# A minibinder against an Alteribacter acetyltransferase

The surface our binder covers is a patch of helices and loops, where exposed leucines lie among asparagines and charged side chains. It belongs to a GNAT family N-acetyltransferase from Alteribacter, and a 63-residue minibinder meets it with its second and third helices.

Target: MFDWKWMTKEDALTIANWEYEKPYDFYNMNEDSEDLDEFLNPFNWKHMCTAYMDGRLAGFAVFKKSDETNEVEVSLGLRPDLTGKGFGTAFVETTMDKAFENGHVDVLVINVAAFNQRAISVYERTGFRKTAAYLQKTNQSSYPFVKMKKVSKMEISK

Starting binder: LEEEFGFTPEERRELREAYDRGSILALFRARREIVKRDGFPPEKAERLKQYALELARKILDRQ

Here is the predicted structure of the unmutated complex.
């Protein structure tokens, strides 16, 4: 269903200009200078991949090493017109396969805004569980966030 | 007639100012504000988005 590629300048610009319907416009990168600058920095693209569906850009994932051994934090998003249409589970599953493919990842971490019950439900169905809740400060506001983790099954690795 | 295939002088000036500053954030903000104006044609919104992306790519190419 999804084909993965490394991030490119053209795809990064396209993704950075995506706009979501309320309340998911919370995630619009083109409204946050720090997020936009980080995303459009070419040095960061080595940690980013794009997903293509039917030859067309459909989503992205960012993989950041955590301070914990063999733990990776994942940020991901679908193209706005694909959201809420049943692609979420398949997209998270292929993202997890991508994250595990090179071997030494034991735990995936996703930080998600607490209001985003749609995403939380998808993460739970794909094997993530809630591990912490915290407040994230942004521009004189605080937003509740949930940290979620999935532990890899490594039975074959024995 | 020219307005059917292009952008108004004001629209071009607003995007040009952001481009001259080298600010991709300002480009994307200007595009968003322009499409919010009463009576802005929806089919023109896609053309404006593509134009803003082209300008943003040129900013990145300069760096």
């Amino acid at each position: 269903m999804f084909d993965w590629k490394w991030m490119t300048k053209e795809d990064a610009l396209t993704i950075a200009n995506w706009e979501y319907e309320k309340p998911y416009d919370f995630y619009n990168m083109n409204e946050d200078s720090e997020d936009l600058d980080e995303f459009l920095n070419p040095f960061n693209w080595k940690h980013m991949c794009t997903a293509y569906m039917d030859g067309r850009l459909a989503g992205f994932a960012v993989f950041k090493k955590s301070d914990e051994t063999n733990e990776v934090e994942v940020s991901l998003g679908l193209r706005p017109d694909l959201t809420g249409k049943g692609f979420g589970t398949a997209f998270v599953e292929t993202t997890m396969d991508k994250a595990f493919e090179n071997g030494h990842v034991d735990v995936l971490v996703i930080n998600v805004a607490a209001f985003n019950q749609r995403a939380i439900s998808v993460y739970e169905r794909t094997g993530f569980r809630k591990t912490a809740a915290y407040l994230q400060k942004t521009n004189q506001s605080s937003y509740p966030f949930v940290k979620m983790k999935k532990v890899s099954k490594m039975e074959i690795s024995k | 007639l020219e307005e059917e295939f292009g952008f108004t002088p004001e629209e071009r000036r607003e995007l040009r100012e952001a481009y001259d500053r080298g600010s991709i954030l300002a480009l994307f903000r200007a595009r968003r504000e322009i499409v919010k104006r009463d009576g802005f044609p929806p089919e023109k919104a896609e053309r404006l988005k593509q134009y803003a992306l082209e300008l943003a790519r040129k900013i990145l190419d300069r760096q």

The structures we discuss are computed, so every effect on binding is a prediction rather than a measurement. We compare each mutant with the parent, the best design up to that point.

## Helix 3 beside the target's Lys9 and Leu13

We begin with R57D, which is predicted to bind more weakly. The binder's Arg57 lies against the target's Leu13 and forms a salt bridge with Glu10. Aspartate would bring a negative charge toward that glutamate, a plausible penalty, although the mutant cannot be placed reliably.

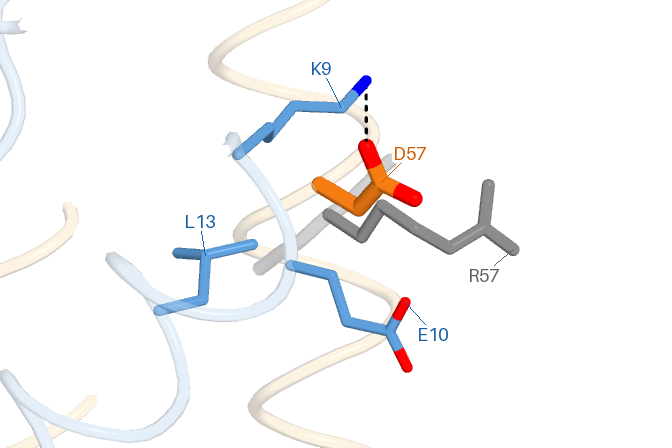
R57D near the target's Lys9, Glu10 and Leu13, with the old side chain gray, the new one orange and target residues blue. Here and below, any dashes link polar atoms that lie close in one sampled model; some don't hold up in repeat predictions, and the text doesn't count them.

L60R also lowers predicted affinity. The binder's Leu60 rests against the target's Lys9 and Leu13. The mutant's pose is uncertain, but a positive charge probably suits neither the neighboring lysine nor the hydrophobic leucine.

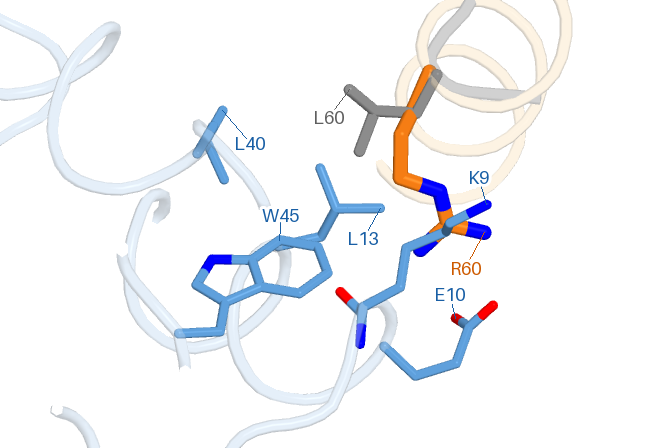
L60R laid onto the earlier design's pose, near the target's Lys9, Leu13 and Leu40.

## Helix 2 across the target's asparagines

Next come F28I and R32A together, and the modelled interaction gets weaker. The binder's Phe28 covers the target's Ala16, Asn17, Asn30 and Leu36, while Arg32 pairs with Glu19 and hydrogen bonds to Asn30. Both replacements are smaller, but no dependable pose emerges, and we cannot divide the blame.

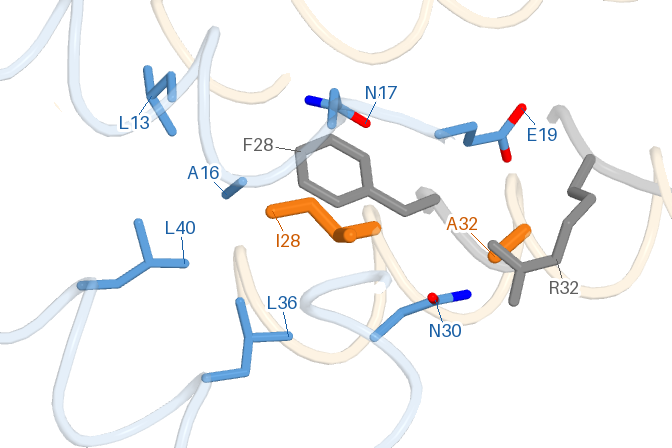
F28I and R32A near the target's Ala16, Asn17, Glu19 and Asn30.

R31Q is predicted to be advantageous. The binder's Arg31 gives up a salt bridge with the target's Glu19, and glutamine hydrogen bonds to Asn17 instead. Since the binder's Arg32 already serves Glu19, matching one amide with another may be the better use of this position. We carry Gln31 forward.

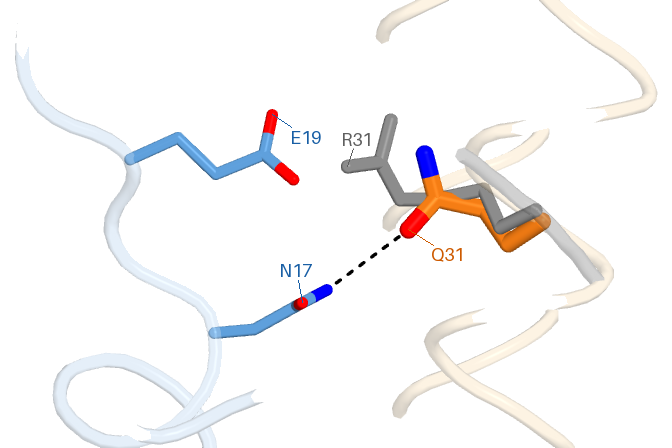
R31Q beside the target's Asn17 and Glu19.

With F28K, predicted affinity is far lower. In the parent, the ring sits over the target's Ala16, Asn17 and Asn30. Lysine finds no convincing placement, perhaps because it substitutes a flexible, charged chain for a broad nonpolar face.

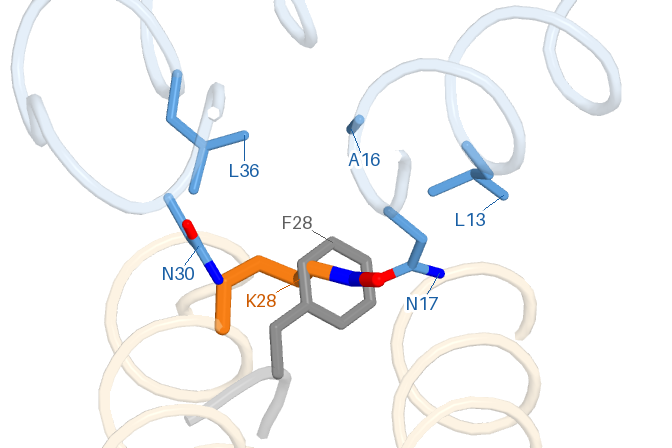
F28K near the target's Ala16, Asn17 and Asn30.

## The leucine patch and its borders

The pair I24L and L60Y is predicted to be tolerated, with little net change. The binder's Ile24 contacts the target's Leu40, whereas Leu24 only grazes the nearby leucines. Tyr60 keeps the target's Lys9, trades Leu13 for Trp45 and hydrogen bonds to the Leu40 backbone. The binder's Phe28 also loses Ala16. Gains and losses may cancel, and we keep the parent.

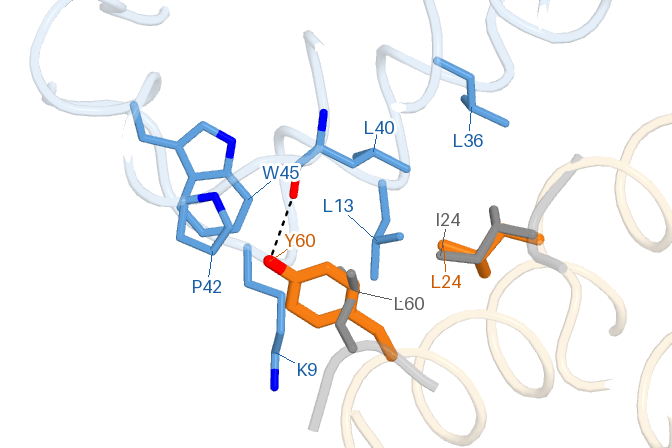
I24L and L60Y among the target's Lys9, Leu13, Leu40 and Trp45.

Combine L25A with L60R, and the binder is predicted to bind much more weakly, with its position in doubt. Leu25 normally touches the target's Asn30, Glu31, Ser33 and Leu36, and Leu60 covers Lys9 and Leu13. L60R was already unfavorable alone, so we cannot assign this loss to the alanine.

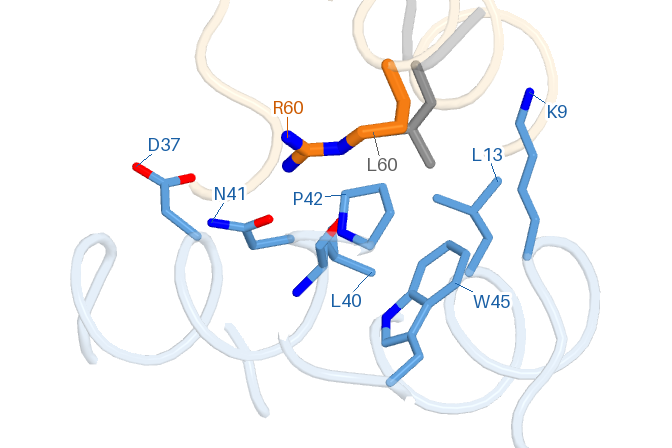
L60R near the target's Lys9, Leu13, Leu40 and Trp45.

F28H is predicted to be severely damaging. Histidine still offers a ring to the target's Ala16, Asn17 and Asn30, yet the modelled arrangement becomes unreliable. The site seems to prefer the larger, less polar ring of phenylalanine.

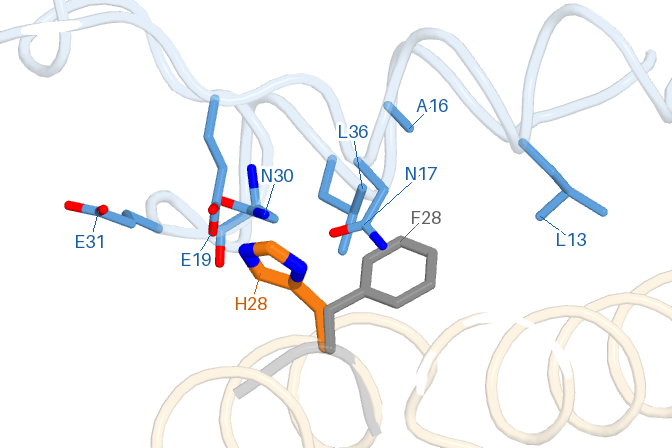
F28H laid onto the earlier design's pose, near the target's Ala16, Asn17 and Asn30.

## Along helix 3

For K49R with R57N, predicted affinity is lower. The binder's Lys49 only brushes the target's Asn17, while Arg57 engages Glu10 and Leu13. Losing the charge pair with Glu10 could matter, but two mutations and an unresolved pose leave the cause open.

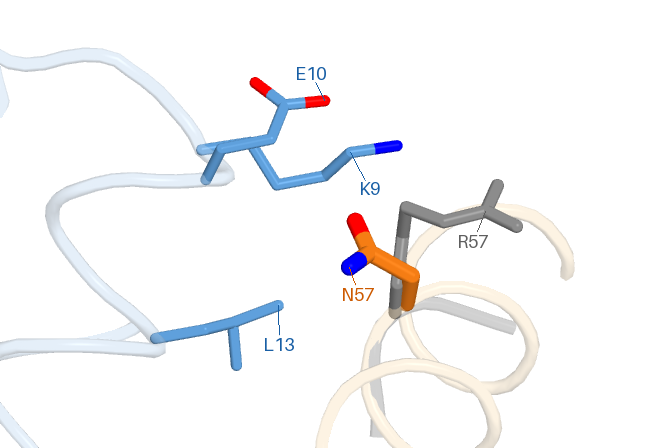
R57N near the target's Lys9, Glu10 and Leu13.

R57Q alone weakens the modelled interaction too, again without a trustworthy pose. Glutamine is neutral, so repulsion from the target's Glu10 cannot explain every loss here. This parent appears to benefit from arginine's salt bridge or its reach across the target's Leu13.

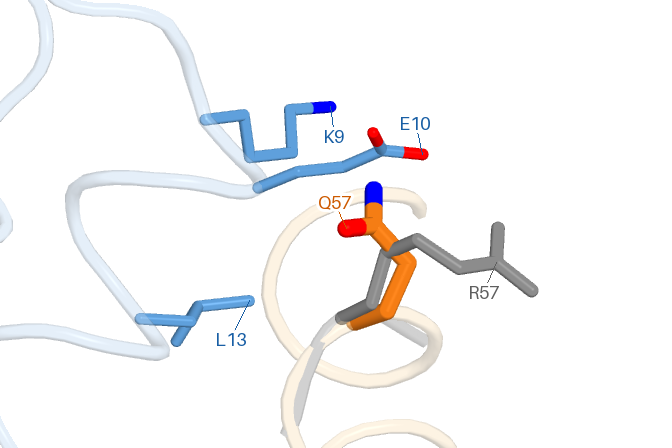
R57Q near the target's Lys9, Glu10 and Leu13.

Now take L53Q, which is predicted to bind more tightly. The binder's Leu53 leans on the target's Leu13 and Thr14. Glutamine instead lies against Asn17 and hydrogen bonds to it. This position apparently borders both nonpolar and polar surface, giving an amide something to do. This mutant becomes the parent.

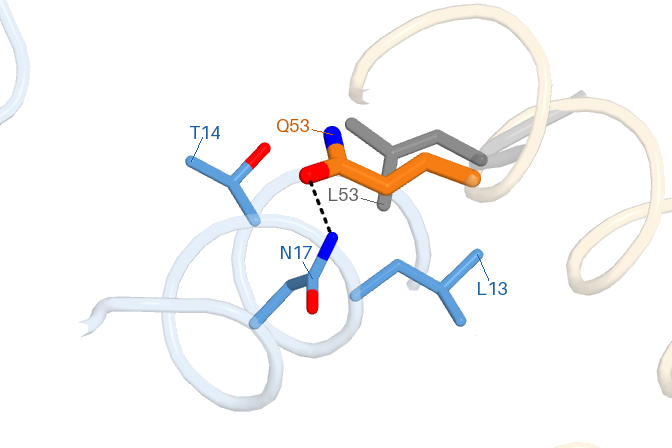
L53Q beside the target's Leu13, Thr14 and Asn17.

## Around the target's Glu19 and Asn30

R32H and R57S together raise predicted affinity. Arg32 had engaged the target's Glu19, Asn30 and Glu31; histidine hydrogen bonds to the side chain and backbone of Asn17 and stays against Glu19. Arg57, by now resting on the target's Lys9 and Leu13 without its salt bridge, gives way to a serine that hydrogen bonds to Lys9.

The neighbors adjust as well. The binder's Arg29 gains a hydrogen bond to the target's Asn30 backbone, its Lys36 pairs with Glu19, and its Phe28 leaves Asn30 and Leu36. The benefit may come from this wider rearrangement, and neither mutation can claim it alone. We keep both.

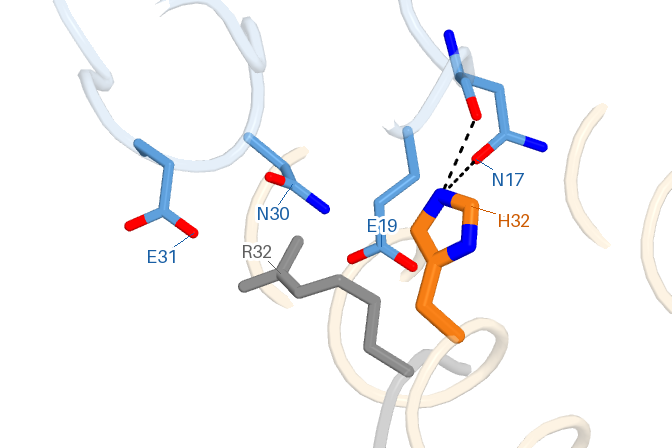
R32H beside the target's Asn17, Glu19, Asn30 and Glu31.

L25A by itself leaves predicted affinity about the same. The binder's Leu25 touches the target's Asn30, Ser33 and Leu36, and alanine retains only Ser33. Those extra contacts seem to contribute little in this parent, which stays as it is.

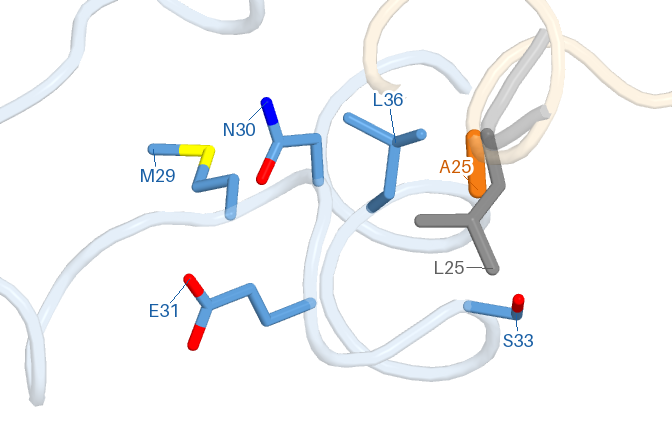
L25A near the target's Asn30, Ser33 and Leu36.

Q53M is predicted to be damaging. The binder's Gln53 now hydrogen bonds to the target's Thr14 and Asn17. Methionine touches both, along with Leu13, but forms no such bonds, and its flexible chain may not fit snugly enough to compensate.

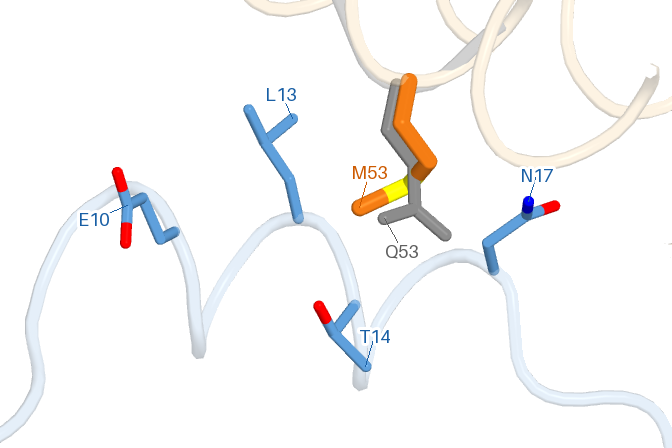
Q53M beside the target's Leu13, Thr14 and Asn17.

With K36R, the modelled interaction is essentially unchanged. Lysine and arginine each form a salt bridge with the target's Glu19, suggesting that charge matters more than shape here. The binder keeps Lys36.

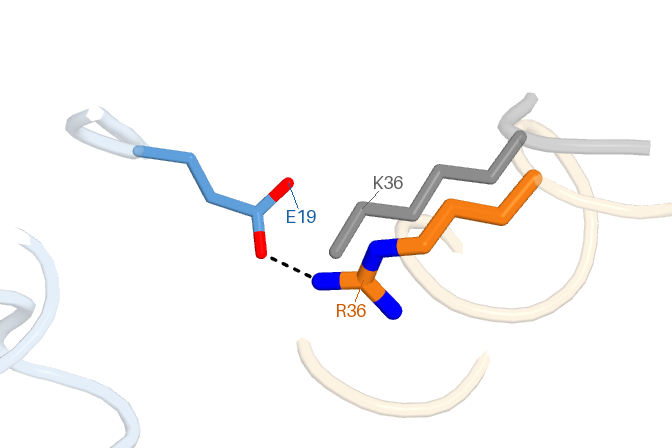
K36R beside the target's Glu19.

R29F sharply reduces predicted affinity. The binder's Arg29 lies against the target's Asn30, hydrogen bonds to its backbone and pairs with Glu31. Phenylalanine makes no lasting contact, presumably because it can supply neither a hydrogen bond donor nor a charge. The binder's Gln53 also loses its packing against the target's Asn17.

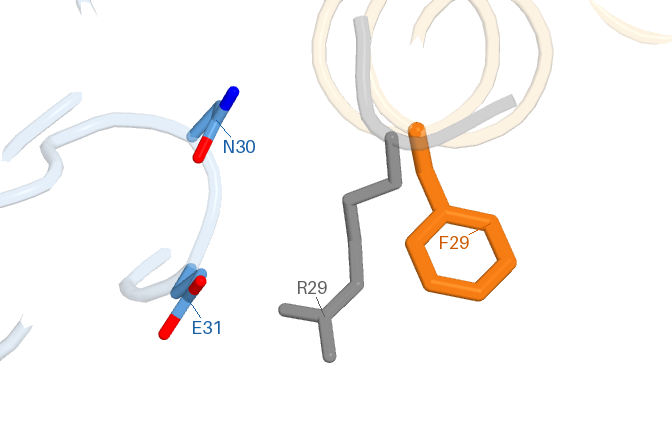
R29F near the target's Asn30 and Glu31.

## The target's Leu13, Asn17 and Asn30

F7L with Q53L is predicted to bind more tightly. Binder position 7, in a loop, has no steady contact with the target before or after. Leu53 exchanges glutamine's hydrogen bonds to the target's Thr14 and Asn17 for nonpolar contact with Leu13, still touching Asn17, and the binder's Ala56 now meets Leu13 too.

Notice that this reverses an earlier gain. The changed surroundings may now favor leucine, or F7L may act indirectly; we cannot separate the two. Both mutations go forward.

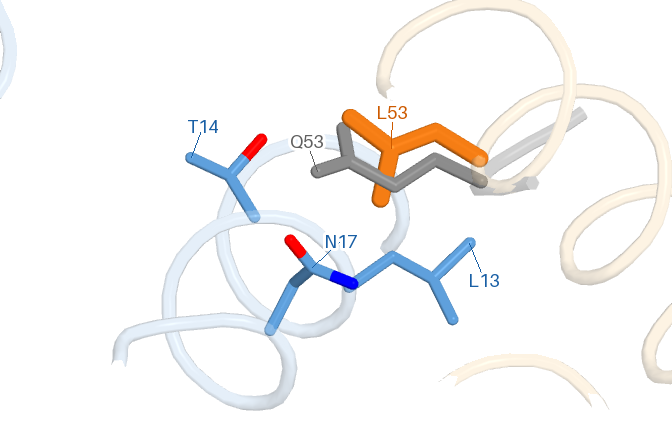
Q53L beside the target's Leu13, Thr14 and Asn17.

R29E makes the modelled interaction far weaker. Arginine's hydrogen bond to the target's Asn30 backbone disappears, and glutamate hardly reaches that residue. Like phenylalanine, it lacks a side-chain donor, and it may also be repelled by the target's Glu31.

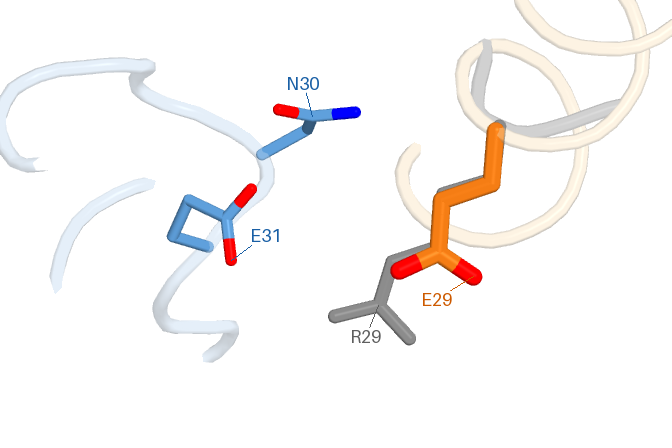
R29E near the target's Asn30 and Glu31.

F28L with K49T is predicted to bind more weakly. Leucine keeps phenylalanine's contacts with the target's Ala16 and Asn17, but threonine only skims Asn17, where Lys49 rested. The binder's Arg29 also stops lying against the target's Asn30. Smaller side chains may loosen the fit, though neither mutation is tested alone.

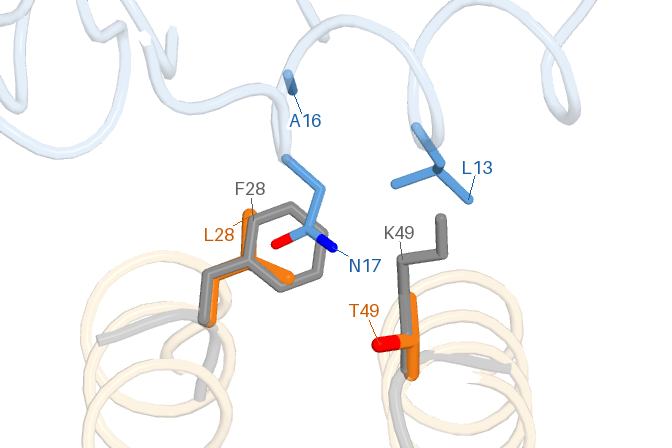
F28L and K49T near the target's Leu13, Ala16 and Asn17.

## What this surface asks of a binder

The best design carries F7L, R31Q, R32H and R57S, with position 53 back at leucine. It is predicted to bind far more tightly than the starting binder, and its interface is modelled with confidence.

Final binder: LEEEFGLTPEERRELREAYDRGSILALFRAQHEIVKRDGFPPEKAERLKQYALELASKILDRQ

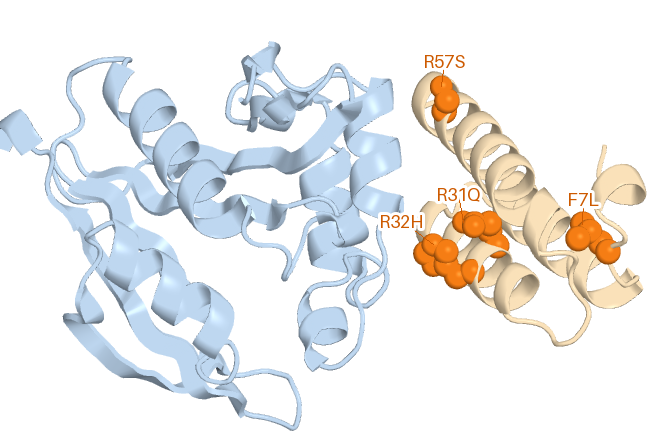
The final complex, with the target pale blue, the binder pale orange and side chains that differ from the start as orange spheres.

On helix 2, the predictions favor phenylalanine at 28, over the target's Ala16 and Asn17, and arginine at 29, donating a hydrogen bond to the Asn30 backbone. Gln31 and His32 supply polar partners for the target's Asn17, and either lysine or arginine at 36 answers Glu19. Ile24 and Leu25 cover the target's Leu40 and Leu36, although position 25 tolerates alanine.

On helix 3, they favor nonpolar cover for the target's Leu13 from Leu53, Ala56 and Leu60, with Ser57 and Asp61 facing Lys9. Context matters here: position 53 can also use glutamine, and serine at 57 is supported only alongside His32.

The predictions argue against lysine or histidine at binder position 28, phenylalanine or glutamate at 29, methionine at 53, aspartate or glutamine at 57, and arginine at 60. Overall, they favor nonpolar side chains over the target's leucines, edged by hydrogen bonds to its asparagines and opposite charges for Lys9 and Glu19.